Engineer: A phenylalanine on a helix of protein S100-A10 meets side chains from two different helices of an 83-residue minibinder.

The target sequence is: MPSKTEIAMETLITSFHEFSGDKNYLTKDEFKSLLEKEFCGLLENQKNPNIAIDYLLREISQSRDDLVSFQEYFNLLAGLTIACNTFYGEEKKKGVKM

The starting binder is: PSPEDIFADLMKELASMMMSGDIDEKKVEEIFDEIEEVVKNSEDLKQLLRAYILFIYLIAPDTEENEKILKKLEKLFDKLKAQ

In silico complex, binder last:
Amino acid sequence: MPSKTEIAMETLITSFHEFSGDKNYLTKDEFKSLLEKEFCGLLENQKNPNIAIDYLLREISQSRDDLVSFQEYFNLLAGLTIACNTFYGEEKKKGVKM
Amino acid sequence: PSPEDIFADLMKELASMMMSGDIDEKKVEEIFDEIEEVVKNSEDLKQLLRAYILFIYLIAPDTEENEKILKKLEKLFDKLKAQ
């Protein structure tokens, strides 16, 4: 049986391919759909999430066509997880940081 | 406290103001100066700054005040990246 971590890795991979289909990249619209579906909680305070999504695309996509490779997608997830982890420890400690 | 701990505290304080909407402009200026000092000589902290900006862009309410703060963070990152 796969571990929880292996399942999480598989989920990250299958989520990408759910939107990319038979391609090895996401178009801008597919990337937007992925974020809105899989990361809706992060976007809950956005009146117009397109601004945030456009910024992320500009920062992560190295192609002129705003395509997102799996590597770029995974690098984004790594950065988001690192940032989230910083706040997770503090929220769990309920601000015990003196 | 390590530079990493100082930087994390600065970003948490900034994010907290942005999430609540209670913006203290003088404190924001102080935080930006301290971020620059802590980050300017560390490639690891420059990468972490980028990760924080991406994360805050997603989670913070998209008010005009927060957009101005995010634009200033982008400019600070661009400045530090060029060094």

How do they fit together?

Analyst: These structures and binding effects are computed, not measured, so they may be mistaken. That phenylalanine is target F87, touched by binder K12 and A15 from helix 1 and F55 from helix 3. Helix 3 covers a hydrophobic surface including target L42, L56, L80 and A83, and the following loop runs along target N45 to N48. Each mutant is compared with the parent, the best design so far.

Engineer: What do binder substitutions D9E, R50Q and L58I do together?

Analyst: D9 in helix 1 has no stable target contact. In helix 3, R50 forms a salt bridge with target E59, and L58 sits among target L42, L43, L56 and L80. Predicted affinity falls sharply. I58 keeps those contacts, while Q50 only hydrogen-bonds to E59. Losing the charge pair is a plausible cause, though it isn't isolated.

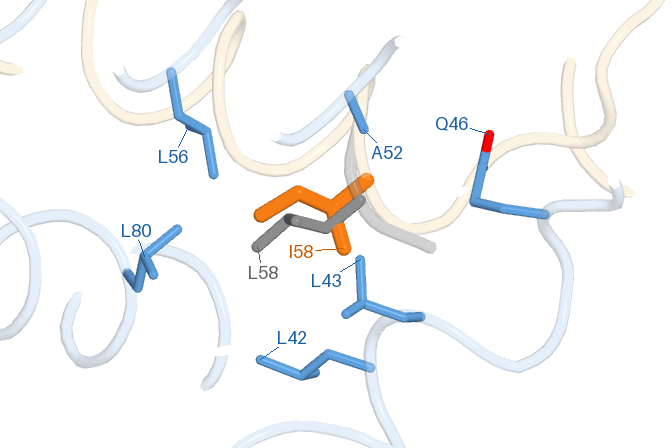
L58I near target L42, L43, L56 and L80, with the old side chain gray, the new one orange and target residues blue. These views use one predicted model apiece and draw its polar contacts as dashes; some don't hold up in repeat predictions, and the text doesn't count them.

Engineer: And I59V?

Analyst: I59 ends helix 3, touching target L42 and hydrogen-bonding through its backbone to target N45. Predicted affinity is essentially unchanged, so the parent stays. Valine keeps both interactions, suggesting that isoleucine's extra carbon adds little.

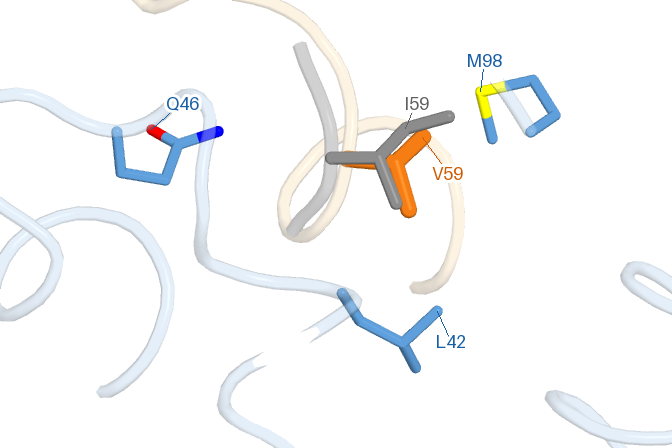
I59V beside target L42 and Q46.

Engineer: What about I59L, at the same contact with target L42?

Analyst: That mutant is predicted to bind more weakly. Leucine keeps the backbone bond but loses the L42 packing. Isoleucine and valine both branch next to the backbone, which may suit this spot better.

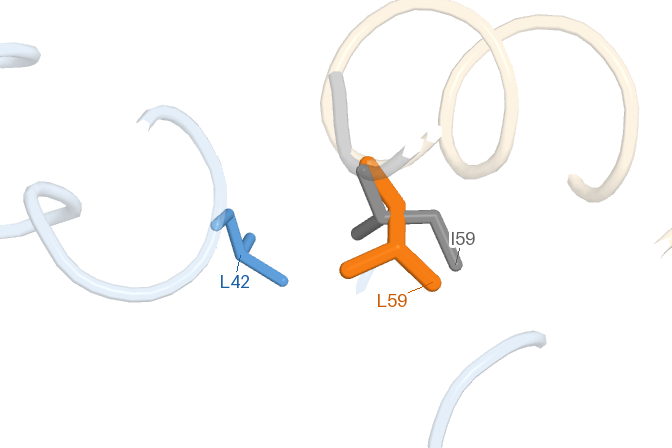
I59L beside target L42.

Engineer: How does A51G fare?

Analyst: A51 in helix 3 rests against target G79. The substitution is computed to be unfavorable. Glycine only grazes target G79 and A83, and binder D62 loses its hold on target K47 and N48. The methyl probably fills space over the target's glycine and helps keep helix 3 folded.

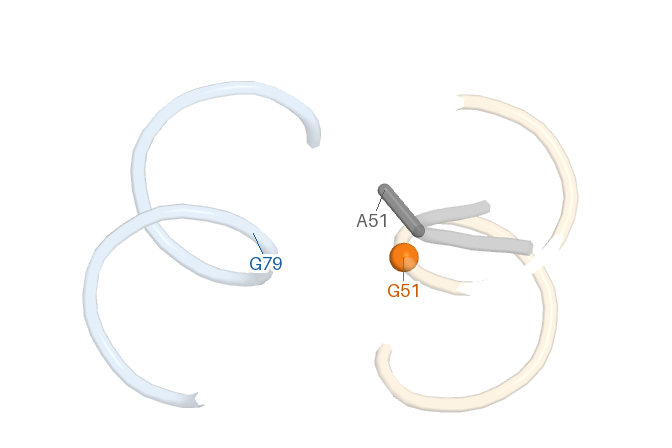
A51G opposite target G79.

Engineer: What about Y57L, A60F and D62K?

Analyst: Y57 in helix 3 lies against target Y55. In the loop, A60's backbone bonds to target Q46, and D62 to the backbone of target K47 and N48. Predicted affinity holds about level, and the parent stays. L57 still touches Y55 and F60 reaches target F87, but K62 has no lasting contact. Gains and losses may cancel.

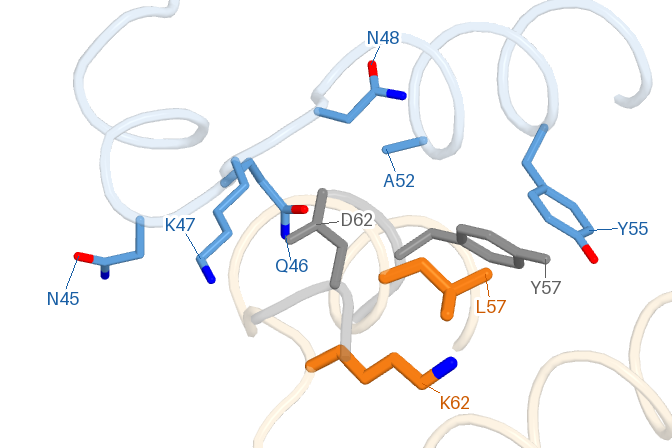
Y57L and D62K with target Q46, K47, N48 and Y55.

Engineer: And L58N?

Analyst: Binder L58 occupies the cluster of target L42, L43, L56 and L80. Predicted affinity is lower. The binder shifts, and asparagine keeps only L42 from that cluster while hydrogen-bonding to target N45. A polar amide probably fits poorly among leucines.

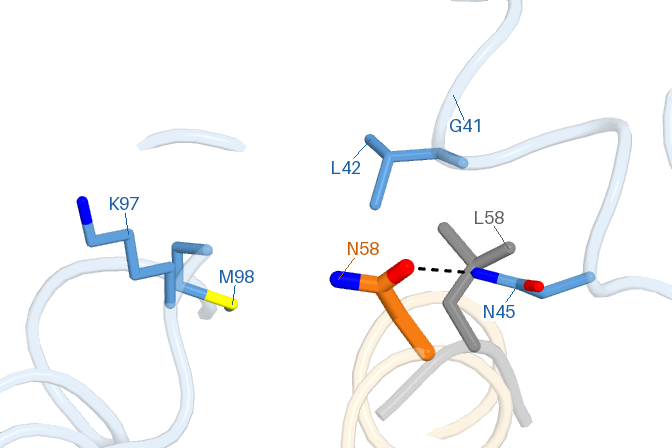
L58N near target L42 and N45, with the old binder laid onto the new pose.

Engineer: What does K12R do?

Analyst: K12 leans on target T86 and F87. Predicted affinity rises, and this becomes the parent. Arginine keeps both contacts, hydrogen-bonds to the T86 backbone and forms a salt bridge with target E90. Its broad guanidinium group likely reaches partners that lysine misses.

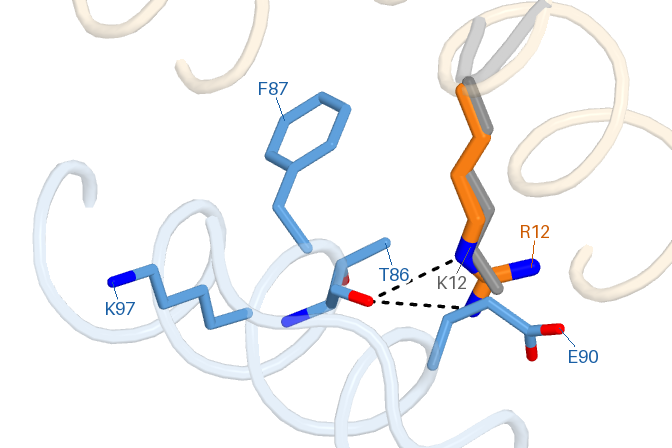
K12R with target T86, F87 and E90.

Engineer: How about R12H, R50H and D62E?

Analyst: The arginines pair with target E90 and E59, while D62 holds the target's loop. This mutant underperforms badly in silico. E62 preserves the loop contacts, but neither histidine forms a salt bridge. Histidine is shorter and mostly neutral, so the lost arginines are the likelier cause.

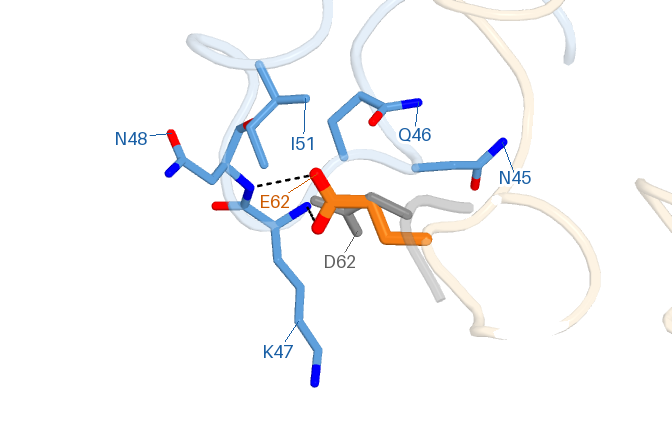
D62E beside target Q46, K47 and N48.

Engineer: And L54M with Y57H?

Analyst: In helix 3, L54 touches target Y55, L56 and E59, and Y57 touches target A52 and Y55. The mutant is predicted to bind more tightly, and both substitutions carry forward. H57 keeps tyrosine's contacts, while M54 also reaches target L76. Flexible methionine may fit deeper, though its share can't be separated from histidine's.

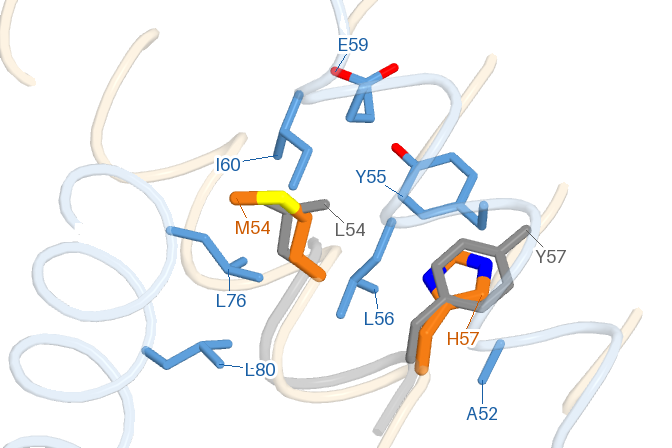
L54M and Y57H with target A52, Y55, L56 and L76.

Engineer: What happens with L48Y, A51V and H57L?

Analyst: Along helix 3, L48 brushes target I82, A51 meets target G79, and H57 lies on target A52 and Y55. Predicted affinity is much lower. Y48 packs against I82 and the other two keep their partners, but binder M11, R12 and F55 each lose some packing. Valine may be too bulky opposite G79, although the contacts don't settle it.

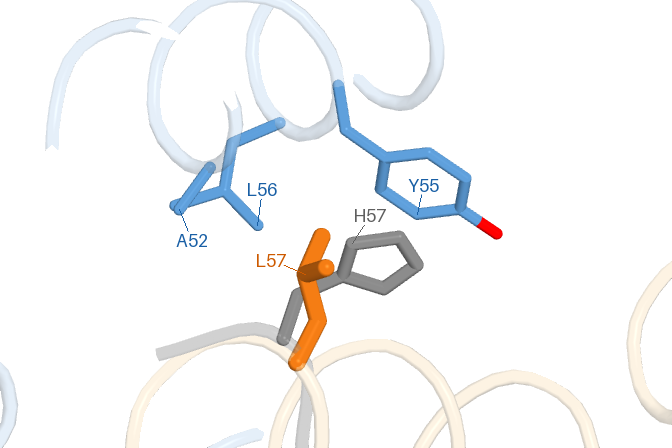
H57L near target A52, Y55 and L56.

Engineer: What about A60H?

Analyst: A60 bonds to target Q46 through its backbone. Predicted affinity hardly moves, and alanine stays. Histidine adds a hydrogen bond to Q46 while binder L58 loses its own, possibly an even trade.

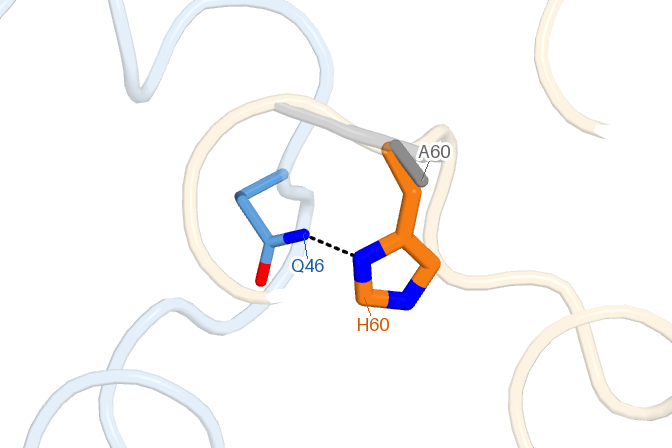
A60H beside target Q46.

Engineer: And A15F, E29D and I59V?

Analyst: A15 touches target F87, E29 in helix 2 has no regular target partner, and I59 touches target L42. The combination outperforms the parent in silico and replaces it. F15 contacts both target F87 and Y88, D29 stays off the interface, and V59 keeps isoleucine's contacts, though some packing elsewhere is lost. Since I59V was neutral earlier, the added aromatic contact is the likeliest explanation, but it isn't isolated.

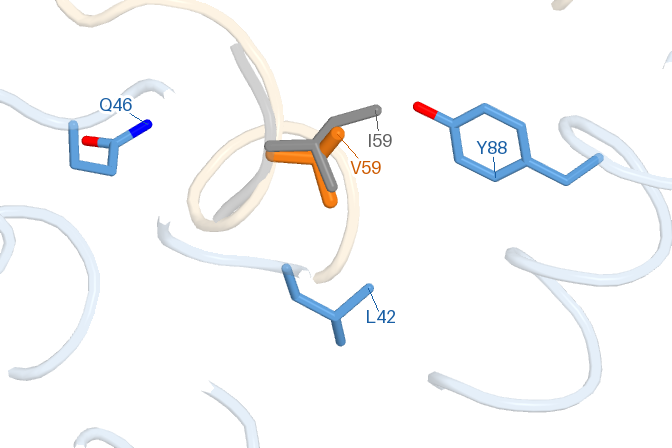
I59V with target L42, Q46 and Y88.

Engineer: How do F55Q and E74I fare?

Analyst: Binder F55 nestles among target L42, L80, A83, C84, F87 and Y88, and E74 in helix 4 touches target Y55. Predicted affinity falls steeply. I74 keeps its contact, but Q55 retains only A83 and F87 and hydrogen-bonds to target E91. That bond probably cannot repay the lost hydrophobic packing.

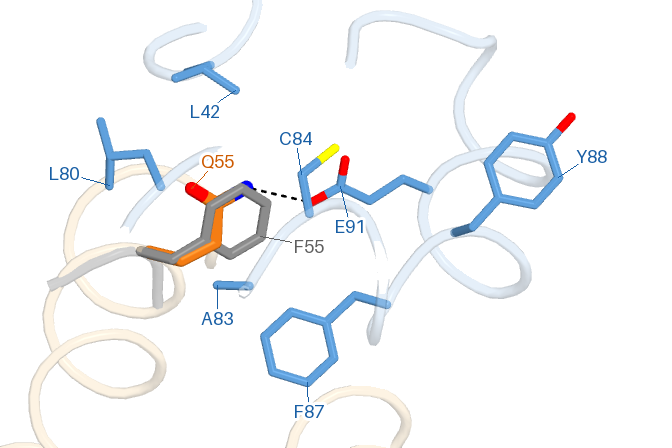
F55Q with target L80, A83, F87 and E91.

Engineer: What about F55H, A60P and P61V?

Analyst: F55 fills that same pocket, while A60 and P61 meet target Q46 and N45. The set is computed to be strongly unfavorable. H55 bonds to target E91 and loses target L42, L80 and Y88. P60 touches N45 but loses the Q46 bond, and V61 disengages. Both the more polar ring and the altered loop may contribute.

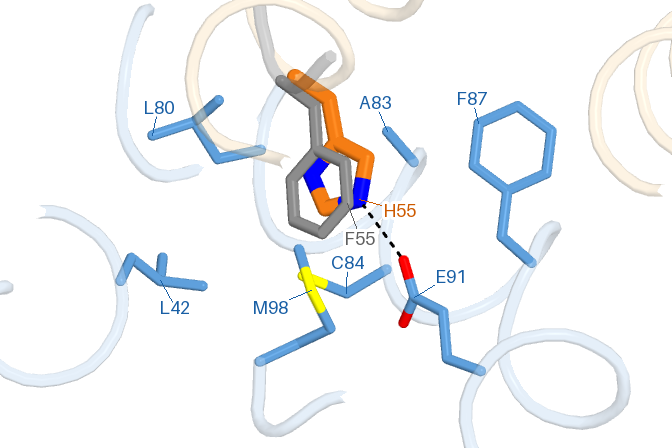
F55H with target A83, C84, F87 and E91.

Engineer: And A60V, E67R and F77W?

Analyst: A60 has its backbone bond to target Q46, while E67 and F77 in helix 4 skim target I51 and E59. Predicted affinity is about the same, so none is kept. V60 retains the bond, R67 has no steady partner, and W77 hydrogen-bonds to E59. Binder D62 loses contacts with the target's loop, perhaps offsetting that gain.

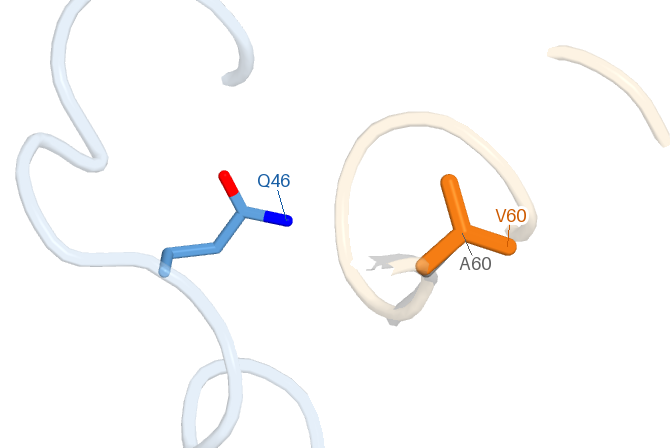
A60V beside target Q46.

Engineer: What do I53L, F55L and I56K do?

Analyst: In helix 3, I53 touches target Y55, F55 fills its pocket, and I56 touches target F87. The mutant is predicted to bind far more weakly. L55 loses target L42 and Y88, while L53 and K56 scarcely reach their partners. Thinner hydrophobic packing along the helix is the likely cost.

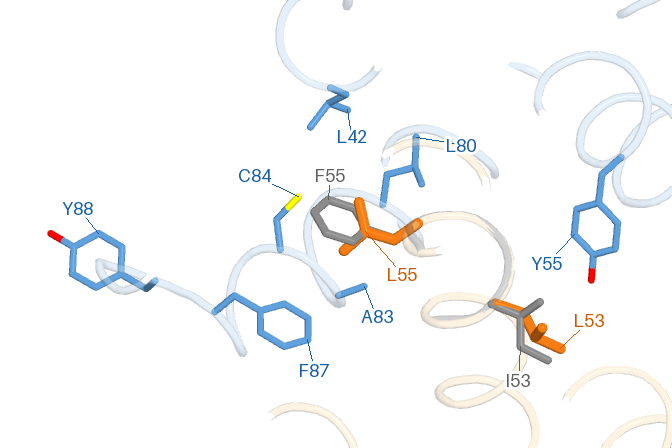
F55L and I53L with target Y55, L80, F87 and Y88.

Engineer: How about L58A?

Analyst: In this parent, L58 contacts target L43, L56 and L80. Predicted affinity is roughly unchanged, and leucine stays. Alanine gives up that packing but keeps the backbone bond to target Q46. The contacts don't explain this tolerance, though it suggests that asparagine's earlier penalty came from polarity or the shifted pose more than from lost bulk.

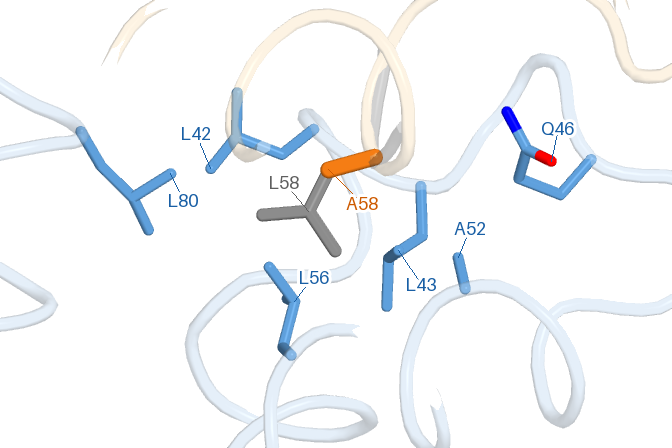
L58A near target L43, Q46, L56 and L80.

Engineer: And A8G, R12M and R50Q?

Analyst: A8 in helix 1 grazes target T86, R12 bonds to the T86 backbone, and R50 pairs with target E59. Predicted affinity falls. M12 touches target F87 and E90 but cannot make arginine's hydrogen bond, and Q50 loses the salt bridge. Either loss could matter, as could glycine loosening the helix.

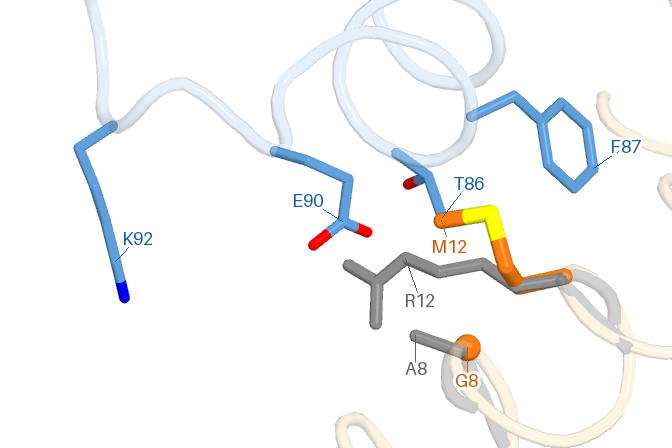
R12M and A8G with target T86, F87 and E90.

Engineer: What does F55L do alone?

Analyst: Binder F55 spans the pocket from target L42 to Y88. The mutant underperforms in silico. Leucine keeps target L80, A83, C84 and F87 but misses L42 and Y88, and binder H57 loses its backbone bond to target Q46. Hydrophobicity without the ring's reach seems insufficient.

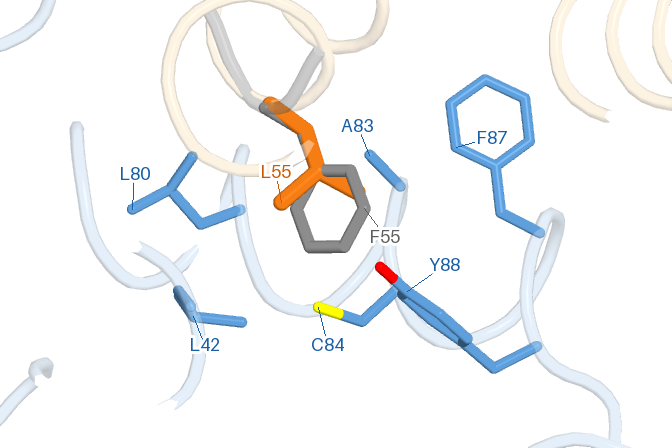
F55L with target L42, L80, F87 and Y88.

Engineer: Which design is best overall?

Analyst: The one carrying K12R, A15F, E29D, L54M, Y57H and I59V. Its predicted affinity is far higher than the starting binder's, and its interface is modelled with confidence.

Its sequence is: PSPEDIFADLMRELFSMMMSGDIDEKKVDEIFDEIEEVVKNSEDLKQLLRAYIMFIHLVAPDTEENEKILKKLEKLFDKLKAQ

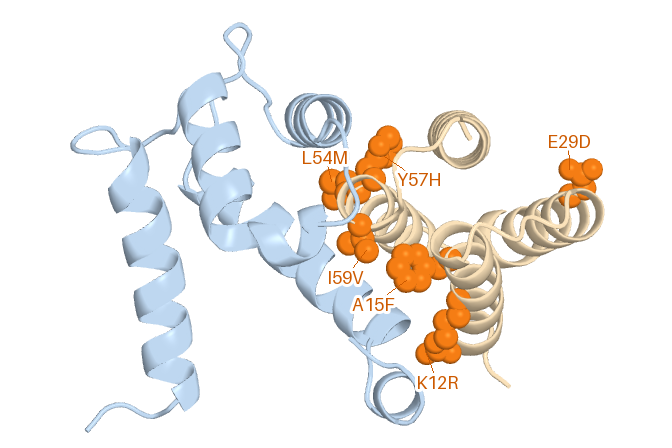
The whole final complex, with the target pale blue, the binder pale orange and side chains that differ from the start as orange spheres.

Engineer: So what does this target want from a binder?

Analyst: The predictions favor a hydrophobic helix 3 centered on phenylalanine at binder position 55, with alanine at 51 opposite target G79 and isoleucine or valine at 59 against target L42. Around that core, they favor arginine at binder position 12, near target T86 and E90. Less certainly, because these changed only in combinations, they favor arginine at 50 for target E59, methionine at 54 toward target L76, and phenylalanine at 15 against target F87 and Y88. An acidic side chain at binder position 62 can hold the target's loop, while 60 tolerates variety and 58 accepts leucine or alanine.

They disfavor smaller or polar replacements for binder F55, glycine at 51, asparagine at 58, leucine at 59, and combinations that give up the salt bridge from binder R50.